Engineer: The target is antibiotic biosynthesis monooxygenase from Desulfovibrio: MTSHVRVTAVLIALPGKSDAVKAAIETVVPHTRKEEGCIQYDPHRCTTDSNKFLFFEEWVSQDHLDAHLHQPHLLAFREKVSGLLAHAPEVLVWKPL

The starting antibody Fv, numbered sequentially along each chain, is: VH: DVQLQESGPGLVKPSQSLSLTCSVTGYSINGFSVWSWIRQFPGNKLEWMGYIIFFDRIEFNPSLKSRFSITRDTSKNQFFLKLNSVTTEDTATYYCTRERISPEYEYFWGQGTSVTVSS VL: DIQLTQTTSSLSASLGDRVTISCRASQDISYSVNWYQQKPDGTVKLLIYYGSYLQSGVPSRFTASGSGRDYSLAISNLEQEDIATYFCQQDLKAPWTFGGGTKLEIK

Here is the predicted structure of the unmutated complex.
Amino acid sequence: MTSHVRVTAVLIALPGKSDAVKAAIETVVPHTRKEEGCIQYDPHRCTTDSNKFLFFEEWVSQDHLDAHLHQPHLLAFREKVSGLLAHAPEVLVWKPL
Amino acid sequence: DVQLQESGPGLVKPSQSLSLTCSVTGYSINGFSVWSWIRQFPGNKLEWMGYIIFFDRIEFNPSLKSRFSITRDTSKNQFFLKLNSVTTEDTATYYCTRERISPEYEYFWGQGTSVTVSS
Amino acid sequence: DIQLTQTTSSLSASLGDRVTISCRASQDISYSVNWYQQKPDGTVKLLIYYGSYLQSGVPSRFTASGSGRDYSLAISNLEQEDIATYFCQQDLKAPWTFGGGTKLEIK
Repeated sequence: MTSHVRVTAVLIALPGKSDAVKAAIETVVPHTRKEEGCIQYDPHRCTTDSNKFLFFEEWVSQDHLDAHLHQPHLLAFREKVSGLLAHAPEVLVWKPL
Repeated sequence: DVQLQESGPGLVKPSQSLSLTCSVTGYSINGFSVWSWIRQFPGNKLEWMGYIIFFDRIEFNPSLKSRFSITRDTSKNQFFLKLNSVTTEDTATYYCTRERISPEYEYFWGQGTSVTVSS
Repeated sequence: DIQLTQTTSSLSASLGDRVTISCRASQDISYSVNWYQQKPDGTVKLLIYYGSYLQSGVPSRFTASGSGRDYSLAISNLEQEDIATYFCQQDLKAPWTFGGGTKLEIK
């Protein structure tokens, strides 16, 4: 299981939109955590910038992450936040050292 | 073919513990599905009791948390409900279920097993 | 807890009719609603998930729609096999609560 896929996603809300971004995050998390291969899916809010959010994710494989990217709950989430963010999300894939 | 079968006592006395078994065929319970217990009271009201998923992650109905537990035995491909300190209000039909979110959505219910709590 | 209300507890219709079953949540549930069919023998089958997605193997005469707090299941061209009780369920926020059910009878 050394081939787990680790992902961070950073979202920055437009001024005045951070509560709407938080609400959208709350709608996607319960569904994602039930998905096959979802080991971890944890949203965070930055303590020094309330407009900044971080997802830490871990998936069993790339195939599981790919299946996640097609799920109705994620597609709905992306549509909902597309008008609420200052920039495109920063999405990075990581390997452990 | 995934199949789920509930088993256990049909009659339990008040203040005792209720124990039910869900036997699963056609899929490994150690997979990434969501394994749940749901009960249906007389009068048709449904109540989600709780579930267990991979890595023994558990969620349960707060109204039951002090009395309810859910566990699994991967060597027998079974998962279990235990409900302590039952009352007549726990009389219901108990279902075990398997939910799979991805890659395709599936949701299977067992046949249900009737449990009466009575002196 | 999020409460789901199905105000119609029973519904009578003729073969070939179209019926609509309503489900109202106590708060916005953002399409996080499933619909189930429970046959008279107690067997339960998923019909619709995430607001409007039809489960594989379910006839296309079952449709669902809604947003926010208000959701509905529609059944077109009613058939004898549609005699059942229909439940909505929300899966946005635990505990995963159910509506009280709507019993459909065919005249």

Analyst: Every structure and outcome here is computed, and none has been confirmed by experiment.

Engineer: True or false: light D91N strengthens predicted binding to the target.

Analyst: False; predicted binding gets much weaker. Light Asp91, in CDR-L3, only grazes the target's Pro30, His31 and Lys34, yet the Asn variant has no reliable pose. Asn keeps the size and drops the negative charge, so that charge may matter near Lys34.

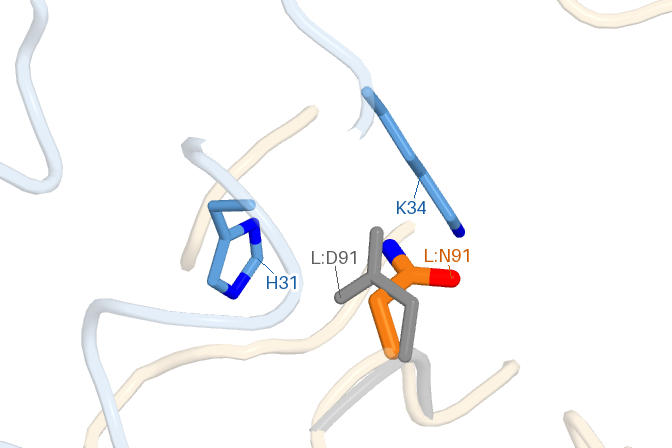
Light D91N beside the target's His31 and Lys34, with the old side chain gray, the new one orange and target residues blue. Only one of the repeated predictions is pictured each time, with dashes for its possible hydrogen bonds; some don't hold up in repeat predictions, and the text doesn't count them.

Engineer: Does heavy F54K help or hurt in the prediction?

Analyst: Neither. Heavy Phe54, in CDR-H2, rests against the target's Cys38 and Ile39, while Lys makes no lasting contact. The ring's packing seems dispensable, but replacing it gains nothing, so the parent sequence stays.

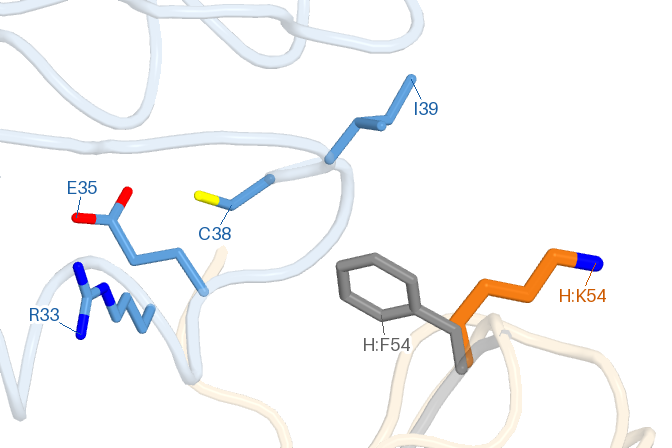
Heavy F54K with the target's Arg33, Glu35, Cys38 and Ile39.

Engineer: Judge the neighbouring heavy F55I variant: does predicted binding drop?

Analyst: No, it holds about steady. Both Phe and Ile lie against Ile39 on a target strand, so a branched hydrophobic side chain apparently serves as well as a ring. The parent sequence keeps Phe.

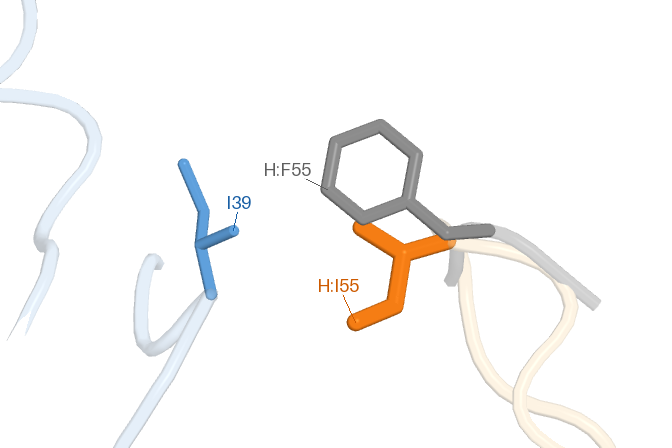
Heavy F55I with the target's Ile39.

Engineer: After light Y50S, does the binder bind more or less avidly?

Analyst: Far less avidly, the prediction suggests. Light Tyr50, in CDR-L2, spans the target's helical residues His31, Pro72, His73 and Ala76. With Ser, no dependable pose emerges, probably because so short a side chain cannot cover that surface.

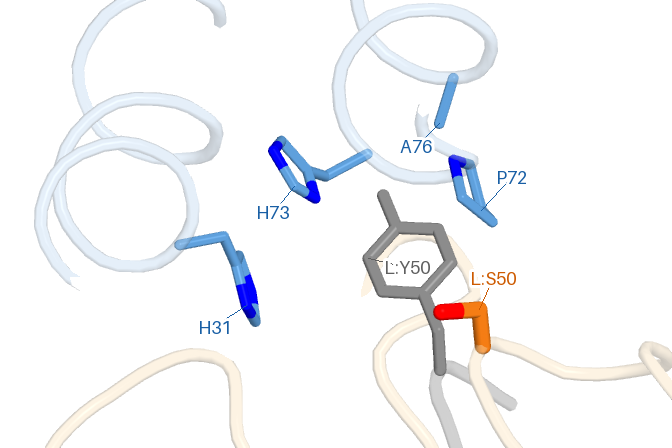
Light Y50S with the target's His31, Pro72, His73 and Ala76.

Engineer: Is light Y50W likely to be harmful to binding?

Analyst: Yes, the predicted harm is large. Trp is aromatic too, but Tyr's contacts again give way to an uncertain pose. I infer that the site needs a particular shape, which the wider double ring does not match.

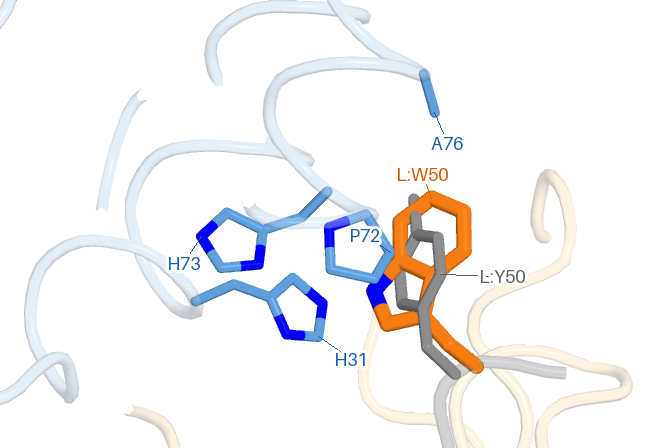
Light Y50W with the target's His31, Pro72, His73 and Ala76.

Engineer: True or false: light W96E strengthens predicted binding.

Analyst: True, predicted binding improves greatly. Light Trp96, in CDR-L3, merely brushes the target's Pro30 and Lys34, whereas Glu forms a salt bridge with Lys34. A bulky ring doing little becomes a partner for a positive charge, which plausibly explains the gain. This variant becomes the parent sequence.

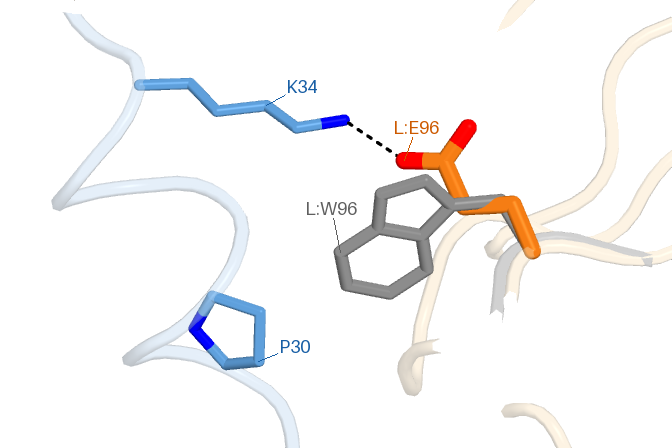
Light W96E with the target's Pro30 and Lys34.

Engineer: Does heavy Y51R help or hurt?

Analyst: It hurts predicted binding badly. Heavy Tyr51, in CDR-H2, lies against the target's Lys34, and Arg puts a second positive charge close to that lysine. Light Asp91 gains a salt bridge to Lys34 in this variant, but that apparently cannot offset the lost packing and the repulsion.

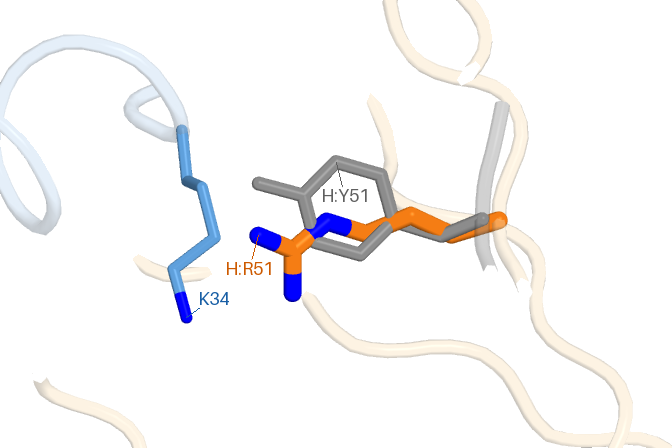
Heavy Y51R with the target's Lys34.

Engineer: Judge the heavy I101D variant: does predicted binding drop?

Analyst: Yes, it drops sharply. Heavy Ile101, in CDR-H3, nestles against the target's Lys34 and Glu35, and the Asp variant cannot be placed with confidence. Asp removes hydrophobic surface and may be repelled by Glu35. Being near Lys34 is evidently not enough to make an acid useful.

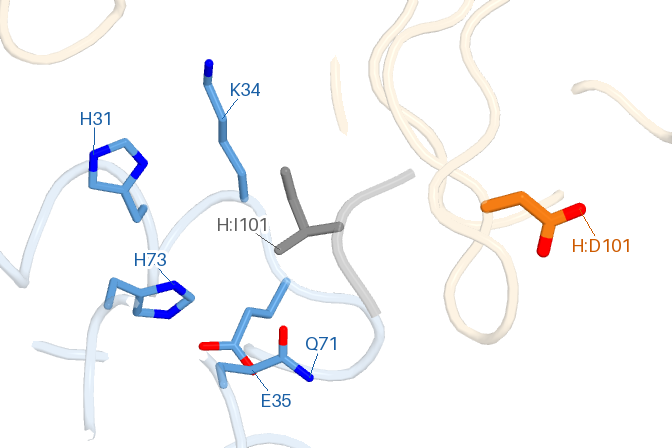
Heavy I101D, laid onto the earlier design's pose, with the target's His31, Lys34, Glu35, Gln71 and His73.

Engineer: After light Y50T, does the binder bind more or less avidly?

Analyst: Much less avidly, as modelled. Thr still touches the target's Pro72 but loses His31, His73 and Ala76. With Ser, Trp and Thr all faring poorly, neither a hydroxyl nor an aromatic ring seems sufficient without Tyr's particular fit.

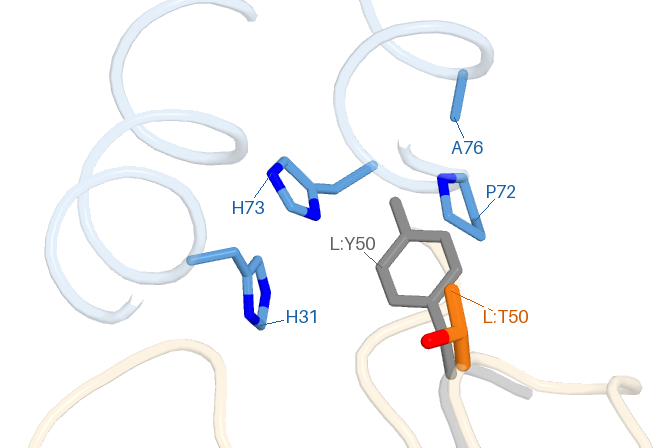
Light Y50T with the target's His31, Pro72, His73 and Ala76.

Engineer: Is heavy Y51P likely to be harmful to binding?

Analyst: Yes, it is predicted to be harmful, though less so than Arg. Pro gives up Tyr's packing on the target's Lys34 and makes no consistent contact of its own. That suggests the packing matters in itself, with Arg's charge adding a further penalty.

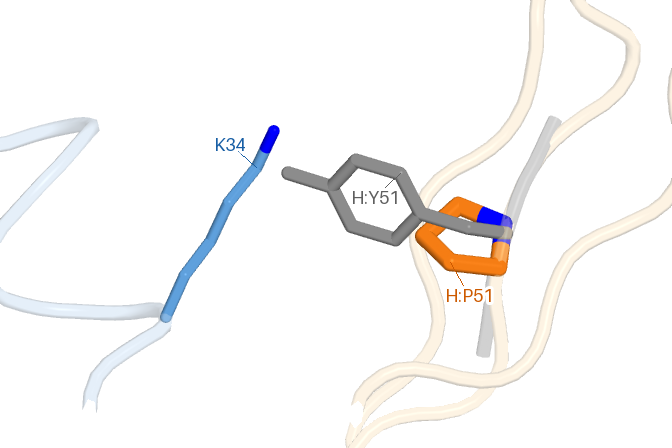
Heavy Y51P with the target's Lys34.

Engineer: True or false: light Y53L strengthens predicted binding.

Analyst: False; predicted binding is essentially unchanged. Light Tyr53, in CDR-L2, leans on the target's Pro72, and Leu does the same. Nonpolar contact seems enough here, in contrast to light position 50. The parent sequence keeps Tyr.

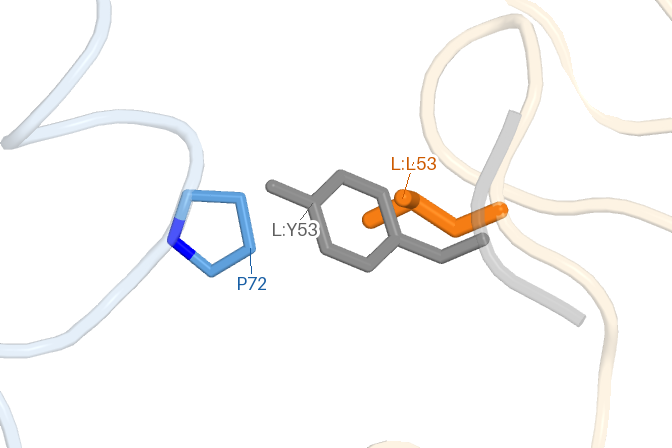
Light Y53L with the target's Pro72.

Engineer: Does heavy R57D help or hurt?

Analyst: It hurts, in the prediction. Heavy Arg57, in CDR-H2, hydrogen-bonds to the backbone of the target's Arg33, despite sitting near that residue's positive charge. Asp removes the like-charge pairing but finds no stable contact. It is shorter and cannot donate that hydrogen bond, which seems to outweigh any relief from repulsion.

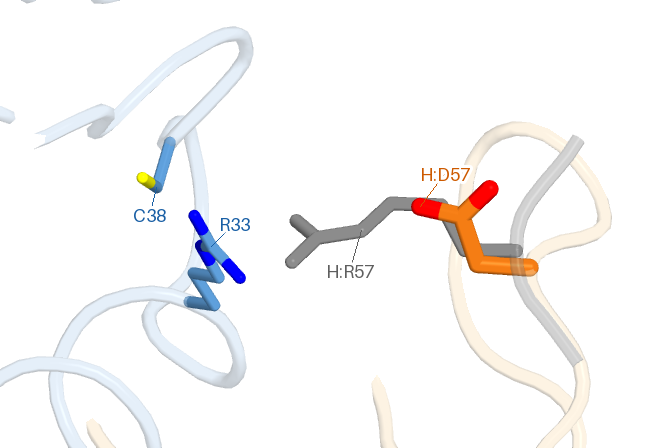
Heavy R57D with the target's Arg33 and Cys38.

Engineer: Judge the heavy E99W variant: does predicted binding drop?

Analyst: Yes, it drops. Heavy Glu99, in CDR-H3, has a salt bridge with the target's Lys34, and Trp replaces it with packing against the same residue. This mirrors light position 96: at both sites, the lysine seems better served by a carboxylate than by a large ring.

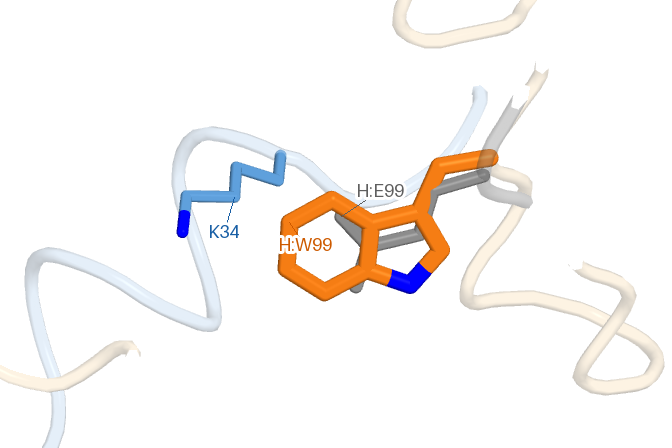
Heavy E99W with the target's Lys34.

Engineer: After heavy S102G, does the binder bind more or less avidly?

Analyst: More avidly, the prediction suggests. Heavy Ser102, in CDR-H3, hydrogen-bonds to the backbone of the target's Glu36, while Gly uses its own backbone to bond with the target's Gln71. Heavy Ile101 also gains a backbone-to-backbone hydrogen bond with Glu36, and heavy Pro103 now packs against the target's Ala67. Gly's flexibility may let the loop settle more closely. This mutation joins light W96E in the parent sequence.

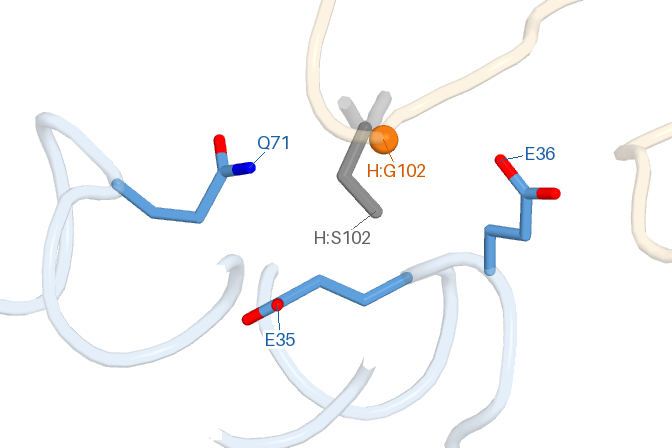
Heavy S102G with the target's Glu35, Glu36 and Gln71.

Engineer: Is light L92M likely to be harmful to binding?

Analyst: Yes, predicted binding weakens. Light Leu92, in CDR-L3, sits against the target's Thr27, whereas Met only skims Thr27, Pro30 and His31. One firm contact from a branched side chain appears to be worth more than several glancing ones from a flexible one. Leu stays.

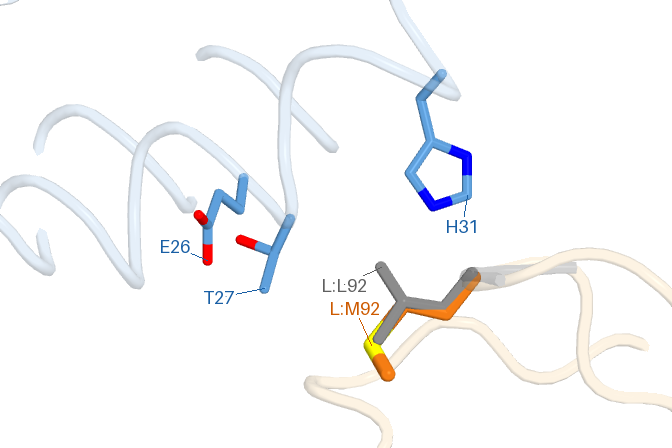
Light L92M with the target's Glu26, Thr27 and His31.

Engineer: Which design comes out best overall?

Analyst: The one carrying light W96E and heavy S102G. It has a confidently modelled interface and far better predicted binding than the start. Its sequence is: VH: DVQLQESGPGLVKPSQSLSLTCSVTGYSINGFSVWSWIRQFPGNKLEWMGYIIFFDRIEFNPSLKSRFSITRDTSKNQFFLKLNSVTTEDTATYYCTRERIGPEYEYFWGQGTSVTVSS VL: DIQLTQTTSSLSASLGDRVTISCRASQDISYSVNWYQQKPDGTVKLLIYYGSYLQSGVPSRFTASGSGRDYSLAISNLEQEDIATYFCQQDLKAPETFGGGTKLEIK

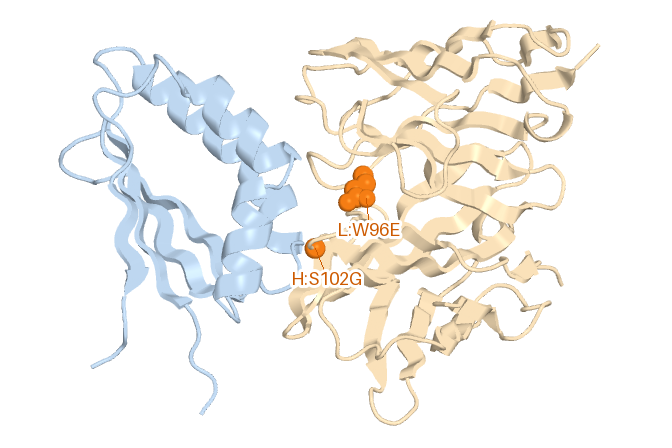
The whole final complex, with the target pale blue, the binder pale orange and the side chains that differ from the start as orange spheres.

Engineer: What does this target want from a binder?

Analyst: The predictions favor surrounding the target's Lys34 with both negative charge and packing. Light Glu96 and heavy Glu99 supply salt bridges, light Asp91 is best kept acidic, and heavy Tyr51 and Ile101 provide the packing. On the target's helices, the predictions favor Tyr at light 50 and Leu at light 92.

They also favor Gly at heavy 102, with CDR-H3 making backbone hydrogen bonds to the target's Glu36 and Gln71. Heavy 57 does better with Arg, which in the final model bonds to the backbone of the target's Ile39. Heavy Phe32's packing and heavy Arg100's salt bridge with Glu36 persist from start to finish, though no round probes them.

There is more latitude at heavy 54, which tolerates Lys, and at heavy 55 and light 53, which accept aliphatic side chains. The predictions argue against adding positive charge beside Lys34, trading its acidic partners for neutral residues, putting an acid at heavy 101, or making light Tyr50 smaller or larger.